Side-chain replacements in an antibody Fv against a Pseudomonadota toxin

The target was a toxin from Pseudomonadota, possibly a single domain of it: MGIGLAECAEAIREGRLLDQLESTNYPGQKIAVVEHNGYAFAVPYVENDEEIFLKTAFPSRKLTRKYLRN

The starting Fv, with heavy (H:) and light (L:) chains each numbered sequentially, was: VH: QVQLVQSGSELKKPGASVRISCKASGYTFTNYAINWVRQAPGQGLEWMGWIYTYTGKPTYAQAFTGRFVFSLDTSVNTAYLQINSLEAGDTAVYYCARGRFPSFWRLLYWGQGTLVTVSS VL: QSALTQPPSASGSPGQSVTISCTGTSSYDLEDSYVSWYQQHPGSAPKLIIYEASKRPSGVPDRFSGSKSGNTASLTVSGLQAEDEADYYCSSGGVNSPVVFGGGTKLTVL

In silico complex, binder last:
């Protein structure tokens, strides 16, 4: 089940941010791990002092296991 | 342009309650969590917790899970800290600070502080 | 006591450099955490001067720098000026970690 970026932002505002990770592939980019409907989504983003820009959102079985199982 | 303006100082007796307001302007209030930070006279900063402004869901630091209540009135872009059953040890300056979405612990903007004095 | 350890005081003369340390304790490890530094003048609210160990918000002079190695973060103030006399607090937190402050360091400019 997919999620749109507006829904990701809403999920974060609702307190469903599970973690914040550094991107190993894109320096200066971070990854928000967001819970939605029992599944974890990776949400790459960039930020400056005033704003945050979400890039995309994709589901992750690895992150779901790590943050939502056990 | 971002401003957090707090209510004025309070002088209270032990056992009373106090409510501190923190009125936000210059941004979309529901996009950023509000943190509360305490500083007793001559002491350091102590994080009390934050409140998600979109939902009104509070998160309290362990030491503040009793007499301290975070709340909101989103119609006037205002966060509140209520302290019940005041004790002498509650004498402090209380700050509100805007968390940074999604890194709520990065406190870029602060209110001016509200002194609460608890004295018999 | 504070979850993060800072020296209670530091001093330097104008133009010198001063470094303030912030070390994690048994109750709070800094190795995998983001560290922020706040400056507070008497009677004023704290001001964020460093975040993510080494980044400066807009408007903070580049004579303020930060670093982190293992469980210790450092704030360095170079070219020391009279207005740098203030209290300095390190802070850490995360999604799954409580937000904590160090005990603070009073910086005196001689």
């Amino acid at each position: 089940m997919g999620i749109g970026l507006a829904e990701c932002a809403e999920a974060i505002r609702e307190g469903r941010l599970l973690d914040q990770l550094e991107s190993t592939n894109y320096p200066g980019q971070k990854i928000a791990v967001v819970e939605h409907n029992g599944y974890a989504f990776a949400v790459p983003y960039v930020e400056n002092d005033e704003e945050i820009f979400l890039k995309t959102a994709f589901p992750s079985r690895k992150l779901t296991r790590k943050y939502l199982r056990n | 342009q971002v401003q957090l303006v707090q209510s004025g100082s309070e002088l209270k007796k032990p056992g009373a309650s106090v409510r501190i307001s923190c009125k936000a302007s210059g941004y979309t209030f529901t996009n950023y969590a509000i943190n509360w930070v305490r500083q007793a006279p001559g002491q350091g900063l102590e994080w009390m917790g934050w409140i998600y402004t979109y939902t009104g869901k509070p998160t309290y630091a362990q030491a503040f899970t009793g007499r301290f209540v975070f709340s909101l009135d989103t119609s006037v872009n205002t966060a509140y800290l209520q302290i019940n059953s005041l004790e002498a040890g509650d004498t402090a300056v209380y700050y509100c600070a805007r968390g940074r979405f999604p890194s709520f612990w990065r406190l870029l903007y602060w209110g001016q502080g509200t002194l609460v004095t608890v004295s018999s | 006591q504070s979850a993060l350890t800072q020296p209670p005081s530091a001093s330097g003369s104008p133009g010198q450099s001063v470094t303030i340390s912030c070390t994690g304790t048994s109750s709070y490890d800094l190795e995998d955490s983001y560290v922020s530094w706040y400056q507070q003048h008497p009677g004023s609210a704290p001001k964020l001067i460093i975040y993510e160990a080494s980044k400066r918000p807009s408007g903070v002079p580049d004579r303020f720098s930060g670093s982190k190695s293992g469980n210790t973060a450092s704030l360095t103030v170079s070219g020391l000026q009279a207005e740098d006399e203030a209290d300095y607090y390190c802070s850490s937190g995360g999604v799954n970690s409580p937000v904590v402050f160090g005990g603070g360091t009073k910086l005196t400019v001689l």

All structures and binding effects here were computed, and none was tested experimentally.

Round 1 combined H:Tyr52 to Asp, H:Arg106 to Gly and L:Asn96 to Ser. Predicted affinity fell sharply, and no reliable complex emerged. The original residues had rested on target Gly15, formed a salt bridge with Glu47 and hydrogen-bonded to the Leu18 backbone, respectively. Their individual effects could not be separated.

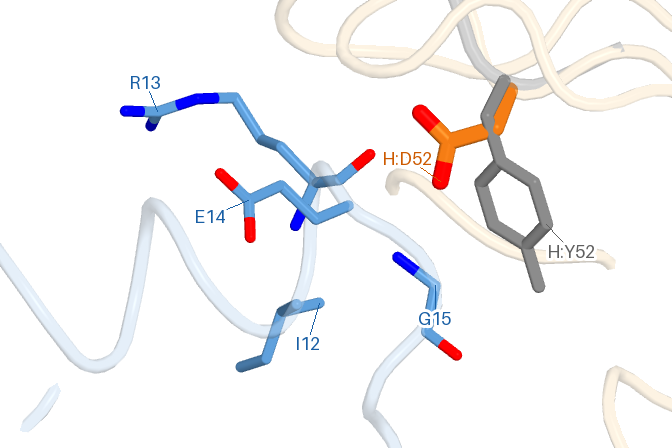
H:Tyr52 to Asp, overlaid on the earlier pose near target Arg13, Glu14 and Gly15, with old side chains gray, new ones orange and target residues blue. Each close-up shows one of several predicted models, with close polar atoms joined by dashes; only those that persist from model to model count as bonds in the text.

Round 2 tried H:Thr30 to Asp, H:Tyr54 to Arg and L:Tyr51 to Val. The variant was expected to be a much weaker binder, and its placement was uncertain. H:Thr30 and L:Tyr51 had only grazed the target, but H:Tyr54 had lain against its helix at Glu10, Arg13 and Glu14, hydrogen-bonding to Glu10. Losing that ring may have mattered.

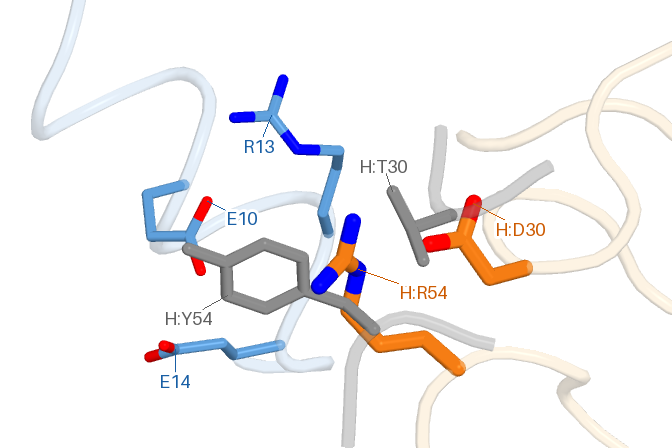
H:Tyr54 to Arg and H:Thr30 to Asp beside target Glu10, Arg13 and Glu14.

Round 3 made H:Asn31 to Asp, H:Arg100 to Phe and L:Val95 to Ile. Predicted affinity rose, and this became the running best. H:Asp31 added a salt bridge to an existing contact with target Arg13. In CDR-H3, H:Phe100 gave up arginine's salt bridge with Glu47 and backbone bond to Asn48, packing instead against Asn48 and Asp49. L:Ile95 stayed on Leu17 and Asp19. The new charge pair and aromatic packing plausibly outweighed the losses.

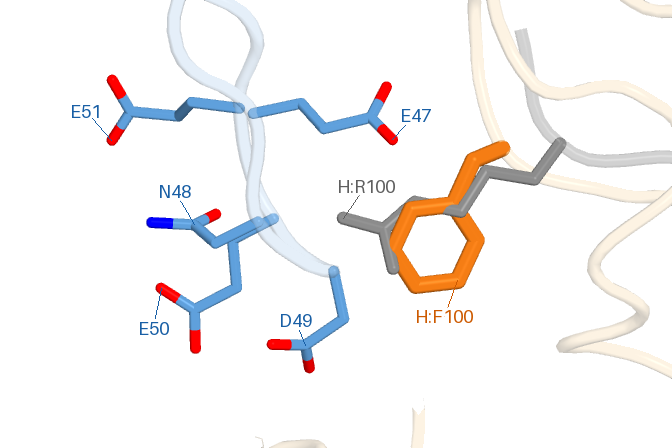
H:Arg100 to Phe alongside target Glu47, Asn48 and Asp49.

Round 4 paired H:Trp105 to Tyr with L:Asn96 to Arg, which together were predicted to be harmful. The tyrosine only brushed target Gln20, where tryptophan had packed. The arginine exchanged hydrogen bonds to Leu18 and Asp19 for packing on Asp19 and Tyr67. H:Ser103 also lost its bond to Gln20 and H:Phe101 left Ala9, suggesting that CDR-H3 had shifted.

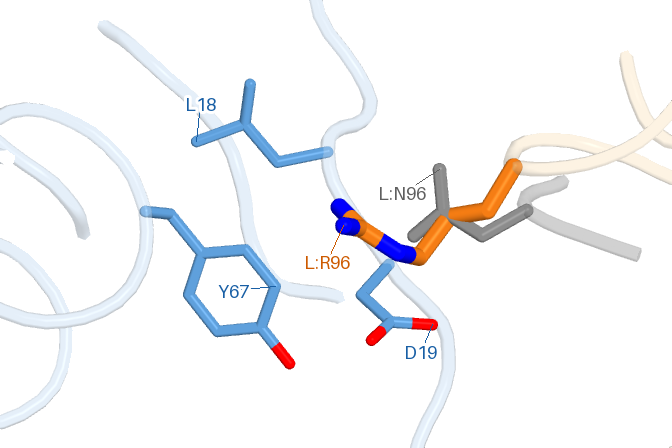
L:Asn96 to Arg near target Leu18, Asp19 and Tyr67.

In round 5, H:Ser103 to Ala accompanied H:Trp105 to Tyr. Predicted affinity was far lower, with no dependable pose. The serine had hydrogen-bonded to target Gln20 and Glu47, and alanine lacks its hydroxyl, so both replacements may have loosened the hold around Gln20.

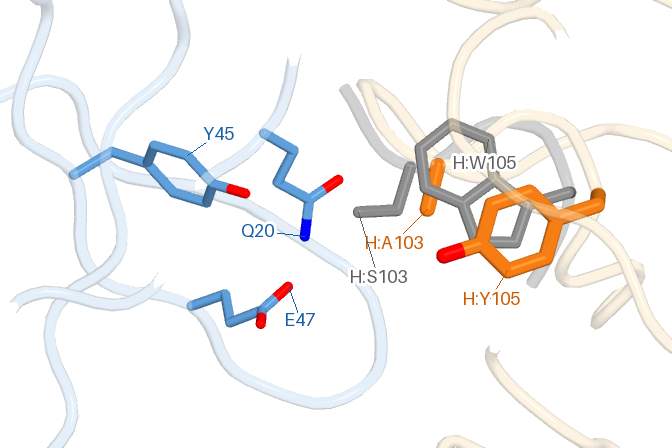
H:Ser103 to Ala and H:Trp105 to Tyr near target Gln20, Tyr45 and Glu47.

Round 6 put H:Trp105 to Tyr with L:Pro98 to Phe. This was expected to be a far weaker binder and could not be placed with confidence. L:Pro98 had made no lasting target contact, so the contacts explained little, although replacing a proline could have reshaped CDR-L3.

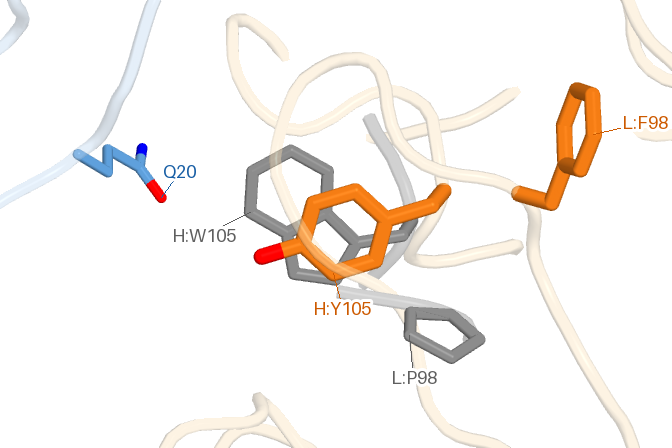
H:Trp105 to Tyr and L:Pro98 to Phe, shown with target Gln20.

Round 7 joined H:Ser103 to Ala with H:Phe104 to Arg, and predicted affinity fell steeply. The alanine lost serine's bonds to target Gln20 and Glu47, while the arginine merely grazed Leu17 where phenylalanine had packed on Ile12. H:Pro102 also came off Ile12 and H:Trp105 off Gln20, as though the loop tip had slipped. The running best remained the round 3 design.

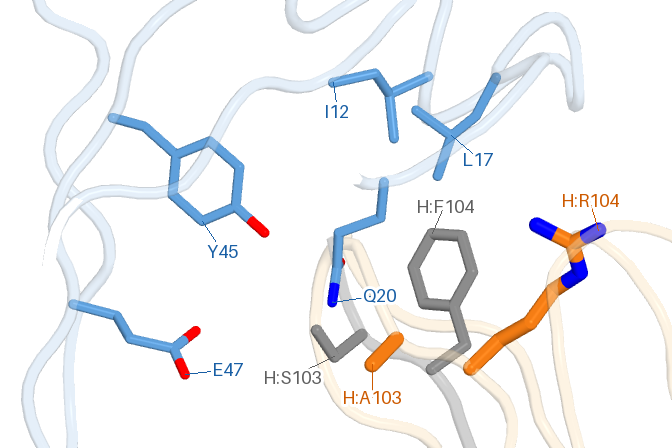
H:Ser103 to Ala and H:Phe104 to Arg among target Ile12, Leu17, Gln20 and Glu47.

Round 8 brought H:Leu108 to His, L:Glu52 to Phe and L:Ile95 to His. The set was predicted to be very harmful, and the binding geometry was unresolved. It removed the carboxylate paired with target Lys30 and put polar rings where aliphatic side chains had met Asp49, Leu17 and Asp19. Any of these could have contributed.

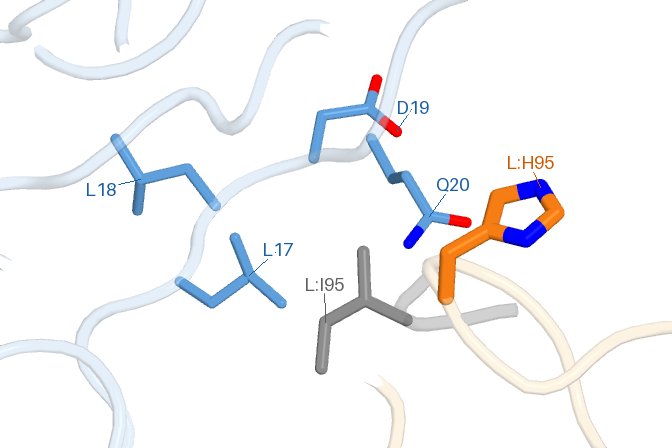
L:Ile95 to His, superimposed on the earlier pose by target Leu17, Leu18 and Asp19.

Round 9 tested H:Thr30 to Glu, H:Phe101 to Pro and H:Phe104 to Asn. Predicted affinity was much lower, without a trustworthy pose. H:Phe101 had covered target Ala9, Ile12, Arg13 and Ile52, a largely hydrophobic patch. Proline offers neither that large ring nor a backbone NH, making it a plausible cause, though H:Phe104 had also packed on Ile12.

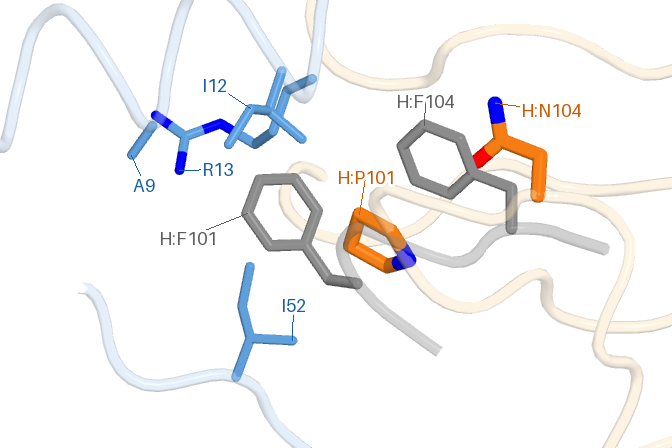
H:Phe101 to Pro and H:Phe104 to Asn by target Ala9, Ile12, Arg13 and Ile52.

Round 10 combined H:Pro102 to Ile, H:Trp105 to Tyr and L:Lys55 to Asn. The result was expected to be a much stronger binder and became the running best. H:Ile102 kept proline's contacts with target Ile12, Tyr45 and Ile52 and extended to Leu17, Gln20 and Glu47. Its backbone, now carrying an NH, hydrogen-bonded to Glu47, as did those of H:Phe101 and H:Ser103, while H:Arg106 lost its salt bridge there. H:Tyr105 both packed on and hydrogen-bonded to Gln20, and L:Asn55 removed a positive charge near Lys30. Since the tyrosine had previously appeared only in poorer variants, its fit may have depended on the altered loop.

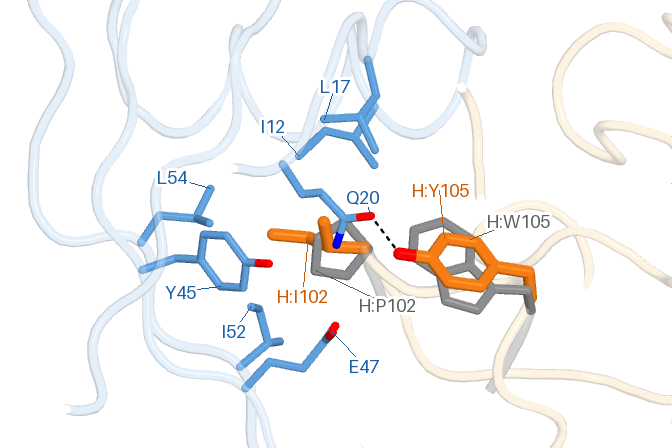
H:Pro102 to Ile and H:Trp105 to Tyr against target Ile12, Leu17, Gln20, Tyr45, Glu47 and Ile52.

Round 11 made H:Arg106 to Thr and L:Asn96 to Arg. The pair was predicted to be helpful and was carried forward. Neither residue at H:106 held a steady target contact. L:Arg96 again traded hydrogen bonds for packing on target Asp19 and Tyr67, and H:Ser103 lost its side-chain bond to Glu47. The same arginine contacts had accompanied a decline in round 4, so they alone did not explain the gain.

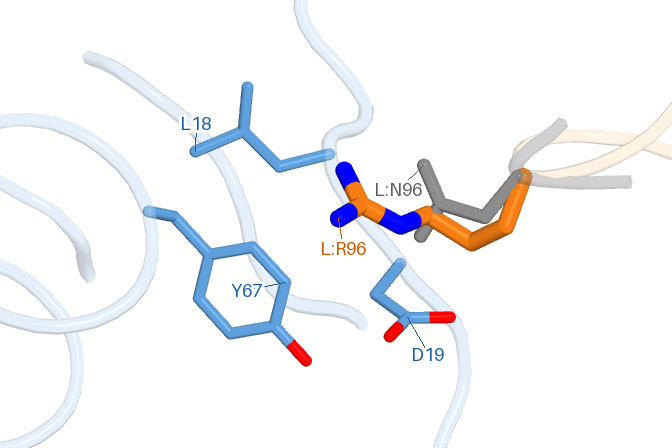
L:Asn96 to Arg with target Leu18, Asp19 and Tyr67.

Round 12 tried H:Asp31 to Glu, H:Tyr54 to His and H:Phe104 to Met. These were predicted to be harmless but no real advance, so the running best stood. Glutamate preserved the salt bridge with target Arg13, and histidine reproduced tyrosine's helix packing and bond to Glu10. H:104 was by now peripheral with either residue. Similar chemistry apparently did the same jobs.

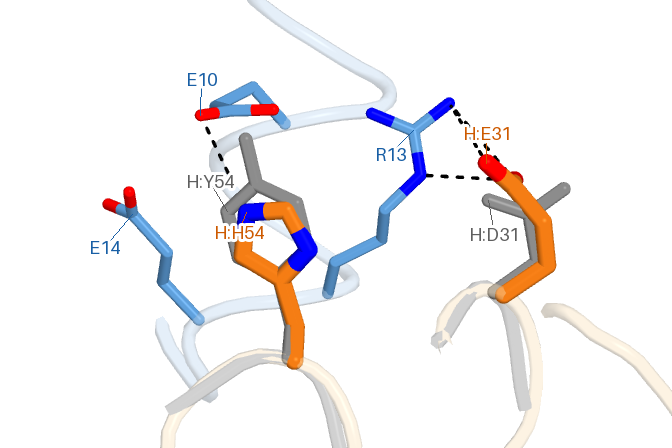
H:Tyr54 to His and H:Asp31 to Glu next to target Glu10, Arg13 and Glu14.

In round 13, the replacements were H:Phe104 to Ile, L:Tyr51 to His and L:Ser58 to Val. Predicted affinity stayed about level, and none was kept. L:Val58 lost serine's side-chain bonds to target Asp49 and Glu50, but retained the backbone bond to Asp49 and packed on Glu50. The framework histidine only skimmed Asn48, where tyrosine had packed, and H:Ile104 made no steady contact. H:Ser103 regained its side-chain bond to Glu47, perhaps offsetting these losses.

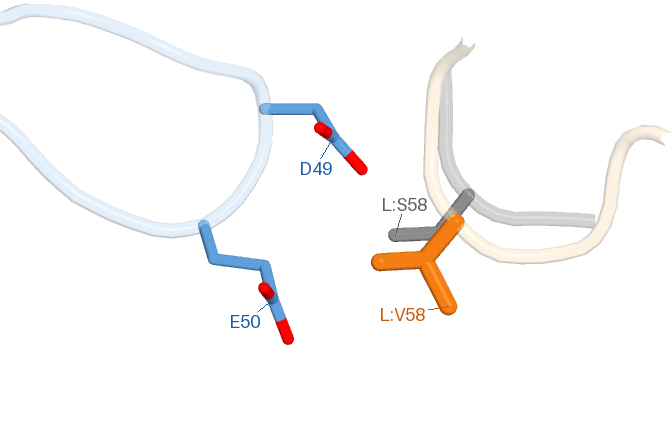
L:Ser58 to Val beside target Asp49 and Glu50.

Round 14 made H:Tyr52 to Phe, H:Ile102 to Pro and L:Tyr34 to Phe. Predicted affinity fell a long way. H:Phe52 still rested on target Gly15, while L:Phe34 lost the hydrogen bond to Glu22. Proline withdrew from Leu17, Gln20 and Glu47, and the backbone bonds from H:101 through H:103 to Glu47 vanished. This mirrored round 10 and pointed to H:102, although neither round changed it alone.

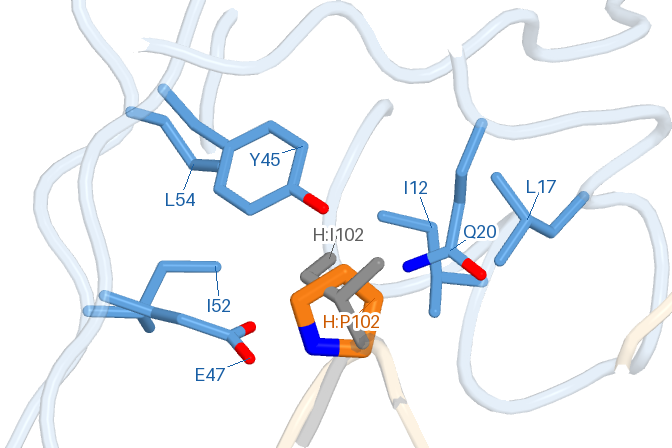
H:Ile102 to Pro amid target Ile12, Leu17, Gln20, Tyr45, Glu47 and Ile52.

Round 15 combined H:Ser103 to Gly, L:Tyr51 to His and L:Glu52 to Asp. The variant was expected to be a weaker binder. Glycine kept the backbone bond to target Glu47 but lost the bond to Gln20, and H:Phe101 came off Ile52. L:Asp52 maintained the salt bridge with Lys30, and the loosely touching L:His51 had been tolerated in round 13, leaving the missing serine as the likeliest cause.

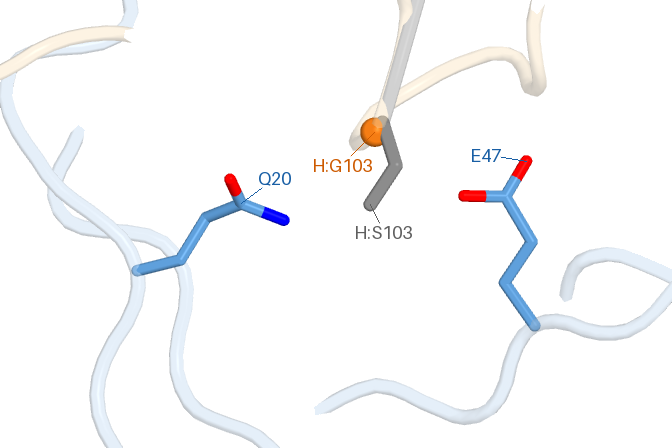
H:Ser103 to Gly near target Gln20 and Glu47.

The overall best was the round 11 design, which retained the replacements from rounds 3 and 10. It had a confidently modelled interface and far higher predicted affinity than the start: VH: QVQLVQSGSELKKPGASVRISCKASGYTFTDYAINWVRQAPGQGLEWMGWIYTYTGKPTYAQAFTGRFVFSLDTSVNTAYLQINSLEAGDTAVYYCARGFFISFYTLLYWGQGTLVTVSS VL: QSALTQPPSASGSPGQSVTISCTGTSSYDLEDSYVSWYQQHPGSAPKLIIYEASNRPSGVPDRFSGSKSGNTASLTVSGLQAEDEADYYCSSGGIRSPVVFGGGTKLTVL

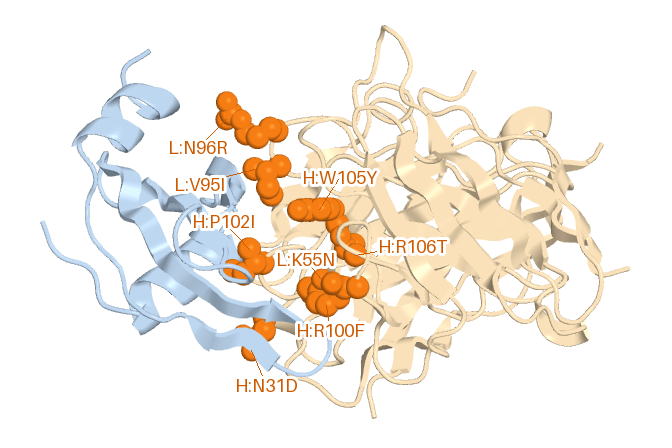
The whole final complex, with the target pale blue, the binder pale orange and side chains that differ from the start as orange spheres.

The predictions favored a CDR-H3 with an aromatic H:101 and a branched hydrophobic H:102 on the target patch around Ile12 and Ile52, and with backbone groups free to bond to Glu47. Serine at H:103 and tyrosine at H:105 suited target Gln20, and H:Phe100 suited the Asn48 and Asp49 region. Around this core, they favored acids at H:31 and L:52 for target Arg13 and Lys30, a hydrogen-bonding ring at H:54 for Glu10, tyrosine at L:34 for Glu22, and an aliphatic L:95 by Leu17. H:104 and L:58 tolerated hydrophobic alternatives in the improved design.

The changes to avoid, judged always from combined replacements, were proline at H:101 or H:102, loss of the H:103 hydroxyl, and a charged side chain in place of the ring at H:52 or H:54.